# Mutating a minibinder against an inorganic pyrophosphatase

The binder covers a mixed surface on its target, a probable manganese-dependent inorganic pyrophosphatase: a polar patch of histidines and aspartates, a neighbouring proline-bearing loop, and a stretch rich in leucines. All structures and binding effects described here are computed, and none has been measured.

Target sequence: MSILVFGHKNPDTDTICSAIAYAELKGKLGKDVKAVRLGEVNEETKFVLDYFKVEKPELIESVSGKEIMLVDHNERTQTADGFEEAKVLELVDHHRISNFNVDEPLYVRMEPVGCTATIILKLFKENNLLPEPTTAGLMLSAIVSDTLLFKSPTCTGCDVKAGKELAEIAGVNVEEYGLEMLKAGTALGGKSESELINMDMKIFEVDGSKIGVAQVNTVNEAELLERKEKLLAEINNIINKEGLKFFIFAITNILSNDSTGIVAGDGNAVIEKAFNEKIDNNLIALKGVVSRKKQIIPPLTKAIQEA

Starting binder sequence: QSMSVFQQYLQRMMDKWERQGYEFDEDGNLINGDKDNEFFIAFRKALSEDSDDDDSFLAFLLELFFN

Computed backbone of the complex, before any changes:
């Protein structure tokens, strides 16, 4: 039966990607090791796996009766159920050792660096191996996630060096990919129209008129714009419920720093004047607009007052 | 009420740092490390600037990488 390698419960990008990478290392060394996960992957990790075209590891609930390898954790409260009935073979981690006991000797590799994947790259190289380009991308993603693209106080020189080397192997620009990955953690496709609009909505009163302005940030505005008719229906419900004169839902593309507004209600002339743009099919281009406070409300206020 | 994306991201990072033995004061400053780290500078500015606009991961990232 395969040896199982996994990271901690409530998994993050490091824990998922380091388990996959360690399984690849062991496979290159002739060991039958399978990566598994202890929980659902988050939106950041989904982006990473989709980008590099890697399937998420199998979800496992108990490791009772299994041979196991731990990455990215050692605390009993963070590890799998059935741990006491498992045989722990290896541990690779960068966290403090706490509440960890085993009955037999094991291989332990611990280093005070910012990411488990940094240690795993060292282990590849110590065995005269390199990760495959896809796995290098996953390991880079782990480092970027844990260090916030090298900005975290836990980031070490080893993490920076490893991240840059992994980016070269993977064929990506570390800064561009890393920022895209971090921004993708804001993915909105799983939210209802009501959730999207109410996520960051404010109602303003100017000269006795109540107006609504909501905003979401995204790396993929097209995904939300495909839902325009459903968003409009919810916006119109809010207009009626709150007694609003008009509403703007700003969809901001954080890669381009442009917004597209979905507009509804009795305000088209005011809105077109405020932004010197035409409304077409309930849409308005808000080029260079990213701040409701600085770039949306002031021109609307002026246009309302001059009307 | 669900936590914002920004709050969720910061909570994951803070939890990871605590598991690595880092400690924070009641104002969120790192006690046993580099207090002038760009992360903490961006964190304080994002909280100060965006009190009128709900938490935004974009605002934090912009402060961290473009300021």
């Amino acid at each position: 039966m395969s040896i199982l390698v996994f990271g901690h419960k409530n998994p993050d990008t490091d824990t998922i990607c380091s388990a996959i990478a360690y399984a690849e290392l062991k496979g290159k060394l002739g060991k039958d090791v399978k990566a598994v996960r202890l929980g659902e992957v988050n939106e950041e990790t989904k982006f990473v796996l989709d980008y590099f075209k890697v399937e998420k590891p199998e979800l496992i609930e108990s490791v009772s009766g299994k041979e196991i390898m731990l990455v990215d954790h050692n605390e009993r409260t963070q590890t799998a159920d059935g741990f006491e009935e498992a045989k722990v073979l290896e541990l690779v981690d960068h966290h403090r050792i706490s509440n960890f006991n085993v009955d037999e000797p094991l291989y332990v590799r611990m280093e005070p660096v910012g990411c488990t994947a940094t240690i795993i790259l060292k282990l590849f190289k110590e065995n005269n191996l390199l990760p495959e380009p896809t796995t290098a991308g996953l390991m880079l993603s782990a480092i970027v996630s844990d260090t916030l693209l090298f900005k975290s106080p836990t980031c070490t020189g080893c993490d920076v060096k490893a991240g840059k080397e992994l980016a070269e192997i993977a064929g990506v620009n570390v800064e561009e990919y890393g920022l895209e990955m971090l921004k993708a953690g804001t993915a909105l496709g799983g939210k209802s129209e009501s959730e999207l609009i109410n996520m960051d909505m404010k109602i303003f009163e100017v000269d006795g008129s109540k107006i609504g302005v909501a905003q979401v940030n995204t790396v993929n505005e097209a995904e939300l714009l495909e839902r325009k008719e459903k968003l409009l229906a919810e916006i119109n419900n809010i207009i009626n419920k709150e007694g609003l004169k008009f509403f703007i839902f700003a969809i901001t593309n954080i890669l381009s720093n442009d917004s597209t507004g979905i507009v509804a209600g009795d305000g088209n002339a005011v809105i077109e004047k405020a932004f010197n743009e035409k409304i077409d099919n309930n849409l308005i281009a808000l080029k260079g607009v990213v701040s409701r406070k600085k770039q949306i409300i002031p021109p609307l206020t002026k246009a309302i007052q001059e009307a | 009420q669900s936590m914002s994306v920004f709050q969720q991201y910061l909570q994951r990072m803070m939890d990871k740092w605590e598991r690595q033995g880092y400690e924070f004061d009641e104002d969120g400053n790192l006690i046993n490390g580099d207090k002038d780290n760009e992360f903490f500078i961006a964190f304080r500015k994002a909280l100060s600037e965006d009190s009128d606009d709900d938490d935004s991961f974009l605002a934090f990232l912009l402060e961290l990488f473009f300021n």

The binder has 67 residues and three helices. Initially, helix 1 reaches target His94, His95 and Asp146, helix 2 rests on target Pro153, and helix 3 lies along target Leu148, Leu179 and Leu182. Each trial mutates the working design, meaning the best so far, and is compared with it.

## Trial 1: Y9Q and F39Y

Carrying Y9Q and F39Y, the binder is predicted to bind worse than the working design. Binder Tyr9 only grazes target Glu44 and Leu148, while binder Phe39 sits against target Leu148 and Pro153. The variant cannot be placed reliably, so its contacts are unknown. Added polarity may suit these nonpolar partners poorly. Neither mutation is kept.

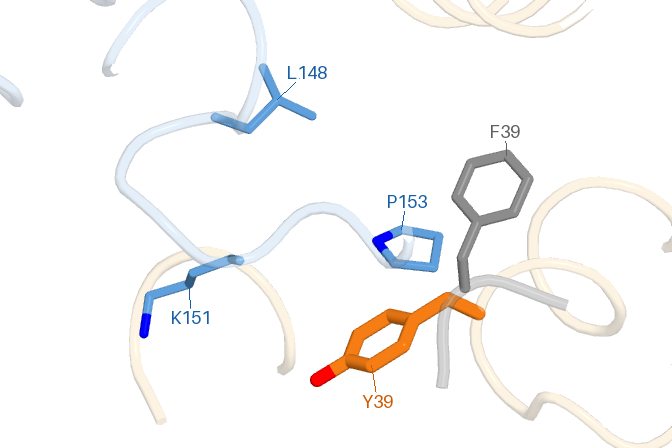
F39Y beside target Leu148, Lys151 and Pro153, with the old side chain gray, the new one orange and target residues blue. The close-ups each come from a single predicted structure, whose polar contacts are dashed; a bond that most other predictions lack is treated as absent in the text.

## Trial 2: V5P

With V5P, predicted binding stays about where it is. Binder Val5, early in helix 1, has no steady partner, whereas proline touches target Met199. Proline is often tolerated in a helix's first turn, but the new contact brings no clear benefit, and valine stays.

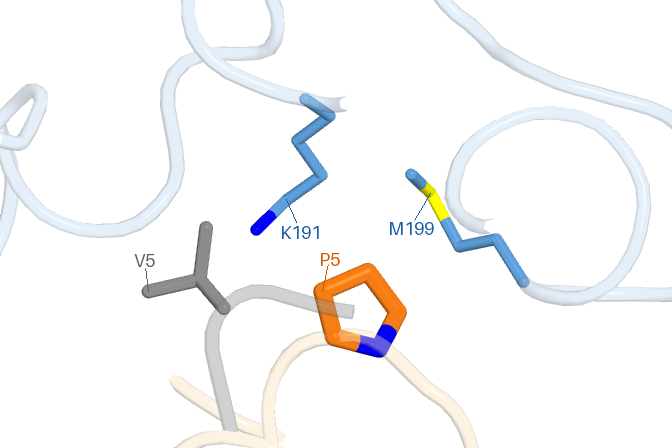
V5P near target Lys191 and Met199, with the old binder laid onto the new pose.

## Trial 3: F57H and F66S

Here is how the F57H and F66S variant fares: it is predicted to bind far better. Binder Phe57, in helix 3, rests on target Thr186, while histidine there has no steady contact. Binder Phe66, in the tail, lies against target Leu179, which serine merely brushes.

The binder shifts, bringing its Val5 onto target Leu188 and its Phe6 onto target Thr186 and Asn217, although its Arg19 loses a hydrogen bond to target Gln78. Removing bulky hydrophobic groups may let helix 1 settle better, but neither mutation can be credited alone. Both are carried forward.

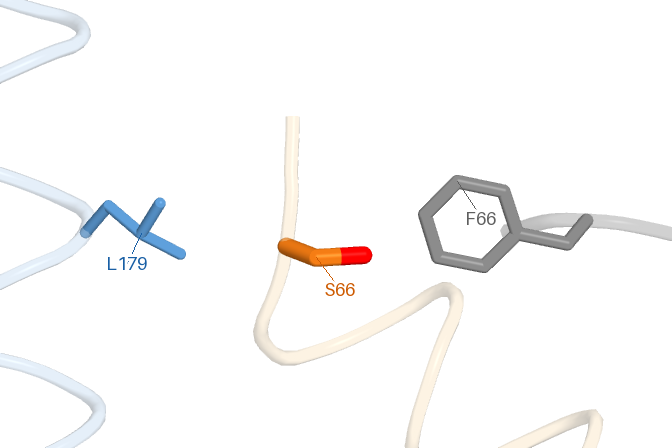
F66S near target Leu179, with the old binder laid onto the new pose.

## Trial 4: F65T and S66I

In the F65T and S66I variant, modelled binding is far weaker than in the working design. Binder Phe65, ending helix 3, nestles among target Leu182, Lys183, Thr186 and Val219, while binder Ser66 hardly meets the target. No dependable pose emerges for the variant. A small, polar threonine plausibly cannot replace the ring, though isoleucine may contribute. Both are dropped.

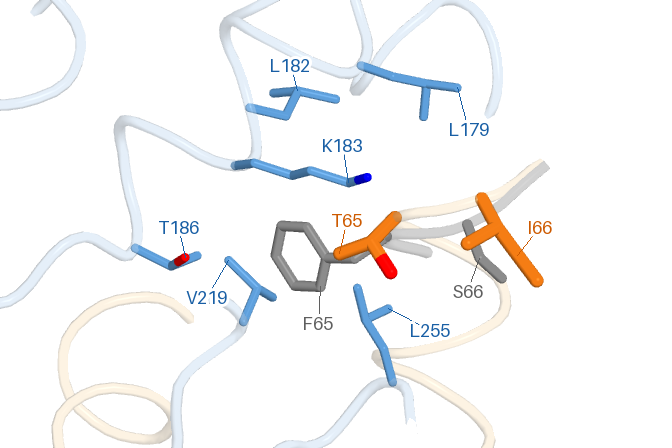
F65T and S66I with target Leu179, Leu182, Lys183, Thr186, Val219 and Leu255.

## Trial 5: L62R

The note on L62R reads: a better binder, by prediction. In helix 3, binder Leu62 leans on target Leu255. Arginine instead lies against target Ile254 and hydrogen-bonds to that residue's backbone and to target Asn257. Its long stem and polar tip seem to suit a loop offering both kinds of contact. Elsewhere, binder Arg12, Lys16 and Arg19 gain hydrogen bonds to the target's Gly185 backbone, Ser145 and His8, respectively. L62R joins the working design.

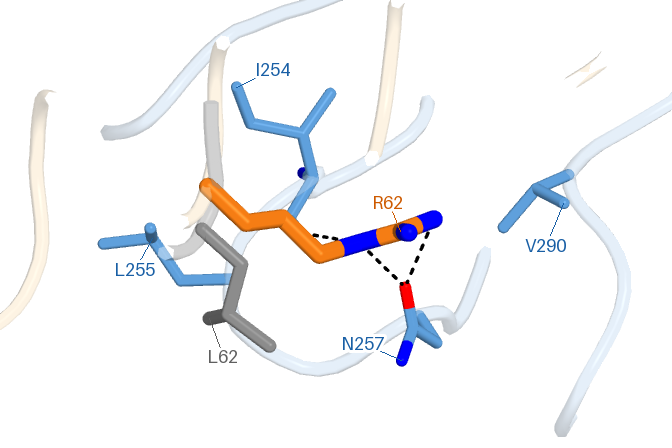
L62R with target Ile254, Leu255, Asn257 and Val290.

## Trial 6: Y9F and F65L

Y9F and F65L are evaluated next, and the result is predicted to bind more loosely. At binder position 9, phenylalanine keeps target Leu148 and Thr186 and trades Gly185 for Leu182. At position 65, leucine retains only target Leu182 from the ring's former partners. That thinner packing is a likely cause, though the pair does not isolate it. Neither is adopted.

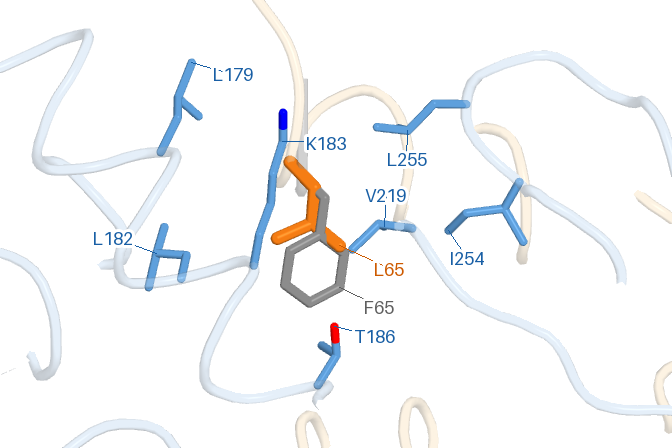
F65L amid target residues including Leu182, Lys183, Thr186 and Val219.

## Trial 7: F40L and L64I

Carrying F40L and L64I, the binder is expected to bind far worse. Binder position 40, in helix 2, touches target Pro153 either way. Binder Leu64, in helix 3, meets target Leu148 and hydrogen-bonds through its backbone to target Lys151, whereas isoleucine only skims the surface. Binder Tyr9 also loses target Gly185 and Thr186, suggesting a disturbance that reaches helix 1. The working design is unchanged.

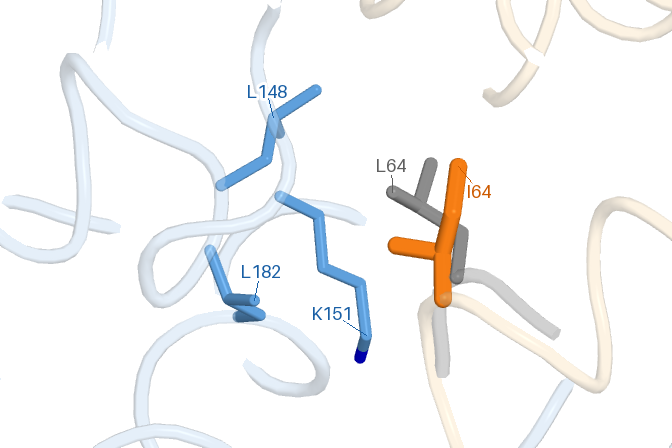
L64I with target Leu148, Lys151 and Leu182.

## Trial 8: Y9F and L64I

With Y9F and L64I, computed binding goes up. Binder Phe9 keeps only target Leu148 of the tyrosine's partners. Binder Ile64 lacks leucine's backbone hydrogen bond but fits against target Leu148 and Lys151, and binder Trp17 gains a hydrogen bond to target Ser152.

Each mutation has already appeared in a losing pair, so a pair's result need not describe its members. Together they may fit better around target Leu148. Both are kept.

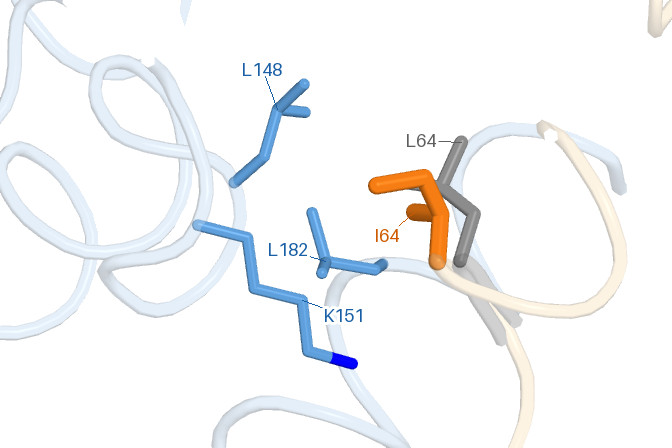
L64I beside target Leu148, Lys151 and Leu182.

## Trial 9: V5P and Q20H

The story for V5P and Q20H is far worse predicted binding. Binder Val5 now touches target Thr186 and Leu188, and proline keeps only Thr186. At binder position 20, histidine preserves glutamine's contacts, including the hydrogen bond to target His94. However, the pose moves, and binder Phe6 leaves target Asn217, Thr218 and Val219. Proline may cost more now that this end of helix 1 is engaged, or histidine may force the move. Both are discarded.

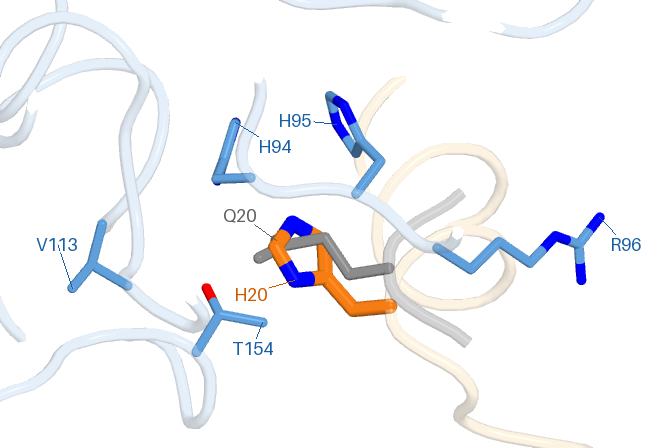
Q20H with target His94, His95, Arg96, Val113 and Thr154.

## Trial 10: H57V

In the H57V variant, the predicted hold on the target is far weaker. Neither side chain contacts the target steadily, so local contacts do not explain this. The binder repositions, its Phe60 gaining target Leu148, Leu149 and Lys151 while its Phe6 loses target Thr186, Asn217 and Thr218. Position 57 may steer the pose indirectly. Histidine stays.

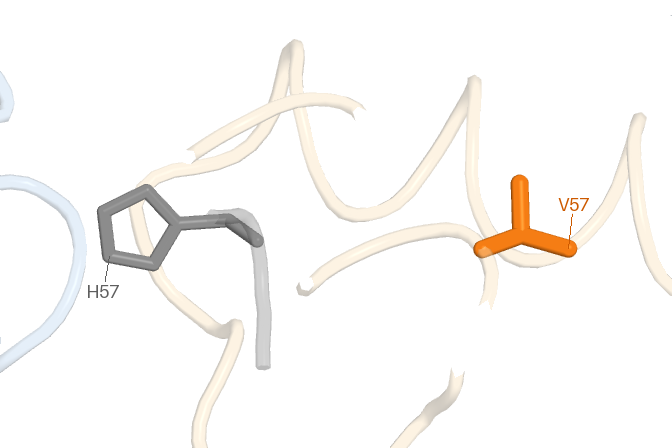
H57V with the old binder laid onto the new pose and no target residue near enough to draw.

## Trial 11: F65L

The note on F65L alone reads: predicted to be a worse binder. Leucine keeps target Leu182 and Val219 but loses the ring's contacts with Lys183, Thr186 and Leu255. Being hydrophobic is apparently not enough here, and the breadth of the ring seems to matter. Binder Phe65 remains.

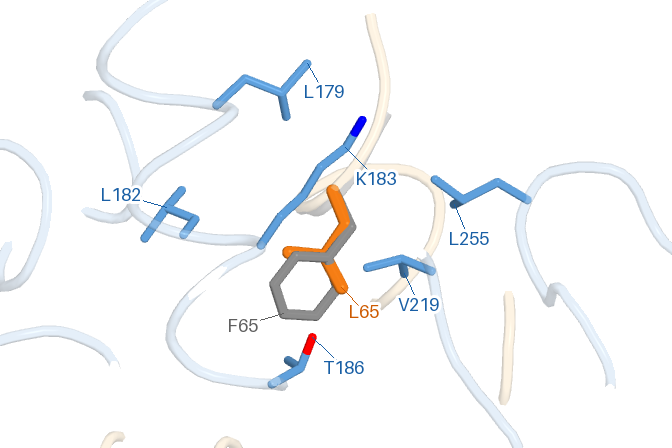
F65L with target Leu179, Leu182, Lys183, Thr186, Val219 and Leu255.

## Trial 12: V5P and F65L

When V5P and F65L are evaluated together, the modelled result is a far looser binder. Binder Val5 and Phe65 both bear on target Thr186, from different helices. The variant's placement is too uncertain to read contacts from, but weakening both supports may compound the cost of F65L. The pair is set aside.

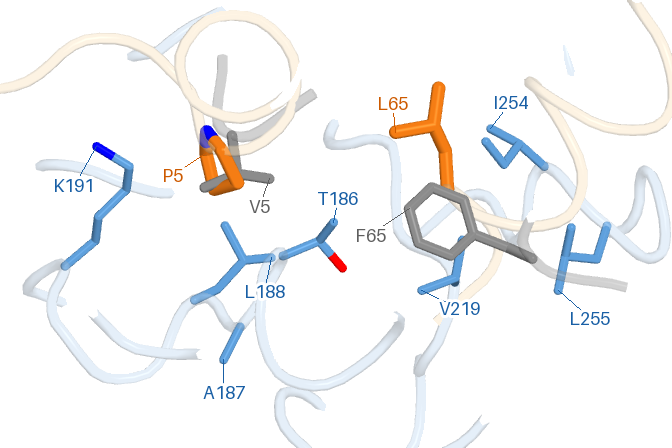
F65L and V5P near target Thr186, Leu188, Val219 and Leu255, with the variant laid onto the earlier design's pose.

## Trial 13: F40L

Carrying F40L, the binder is predicted to bind worse. Leucine still meets target Pro153, as phenylalanine does, but binder Arg19 loses its hydrogen bond to target His8 and binder Ile64 parts from target Lys151. The larger ring may help hold the helices in position. It is retained.

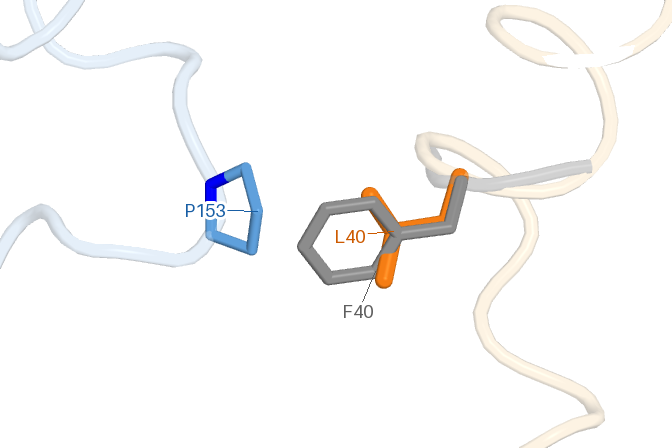
F40L beside target Pro153.

## Trial 14: V5L and F65K

With V5L and F65K, predicted binding falls sharply. Binder Leu5 gives up valine's packing on target Thr186 and Leu188 and just brushes Ala187. Binder Lys65 finds no steady partner, as might be expected of a charge offered to a largely nonpolar patch. The pose shifts, and binder Phe6 loses target Thr218 and Val219. Either mutation could contribute, and neither is kept.

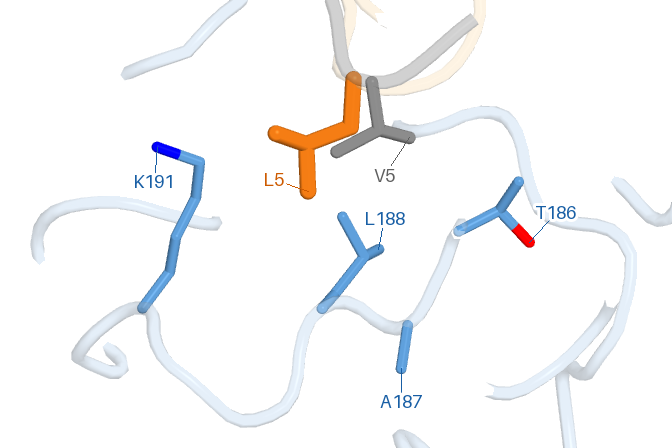
V5L with target Thr186, Ala187, Leu188 and Lys191.

## Trial 15: Q20H and S66L

As for the Q20H and S66L variant, it is predicted to bind far worse. Binder His20 again reproduces glutamine's contacts, and binder Leu66, like serine, scarcely reaches the target, so local contacts offer no explanation. The pose changes, and binder Phe6 loses target Thr186, Asn217 and Thr218. Both Q20H variants displace Phe6, which casts suspicion on histidine without isolating it. The working design stands.

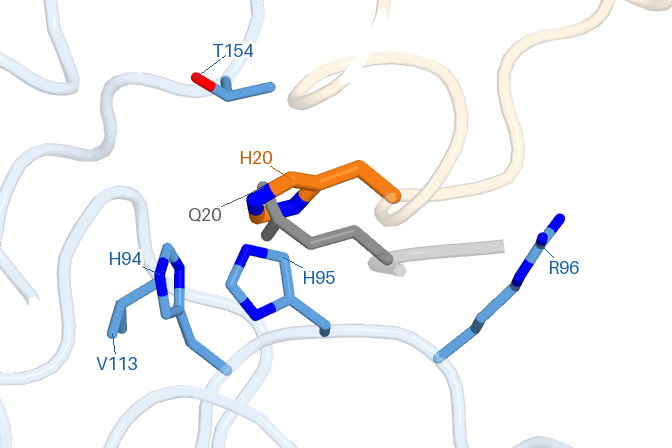
Q20H beside target His94, His95, Arg96, Val113 and Thr154.

## The design with Y9F, F57H, L62R, L64I and F66S

The best design overall comes from trial 8. It is predicted to bind far better than the start, and its interface is modelled with confidence.

Final binder sequence: QSMSVFQQFLQRMMDKWERQGYEFDEDGNLINGDKDNEFFIAFRKALSEDSDDDDSHLAFLREIFSN

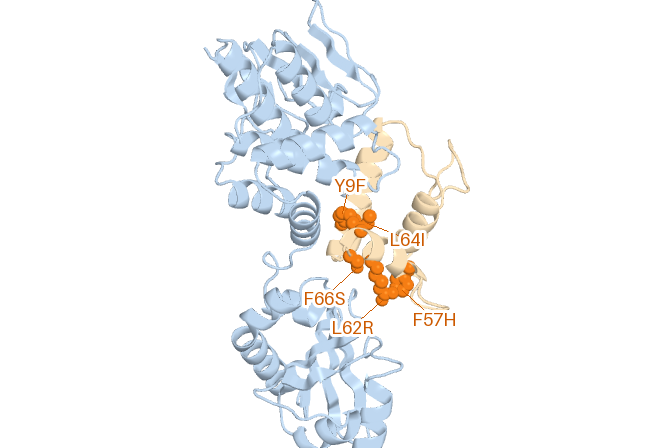
The whole final complex, with the target pale blue, the binder pale orange and side chains that differ from the start as orange spheres.

## What this target wants

On the target's nonpolar surface, the predictions favor a broad aromatic ring at binder position 65, with binder Val5 and Phe6 seated around target Thr186. They favor binder Phe9 and Ile64 as a pair on target Leu148, and Phe40 over leucine on target Pro153, alongside binder Phe39.

In the favored pose, binder Lys16 and Arg19 form salt bridges with target Asp12, and binder Gln20 hydrogen-bonds to target His94, though none of these is tested alone. At binder position 62, the predictions prefer arginine, which reaches the target's Ile254 backbone and Asn257.

They also favor keeping binder His57 and Ser66 polar, despite their scant contact. They disfavor smaller or charged residues at position 65, and the tested combinations that replace Val5 or Gln20. Losing binder Phe6's seat on the target is a recurring warning sign, even when the mutated residue keeps all its own contacts.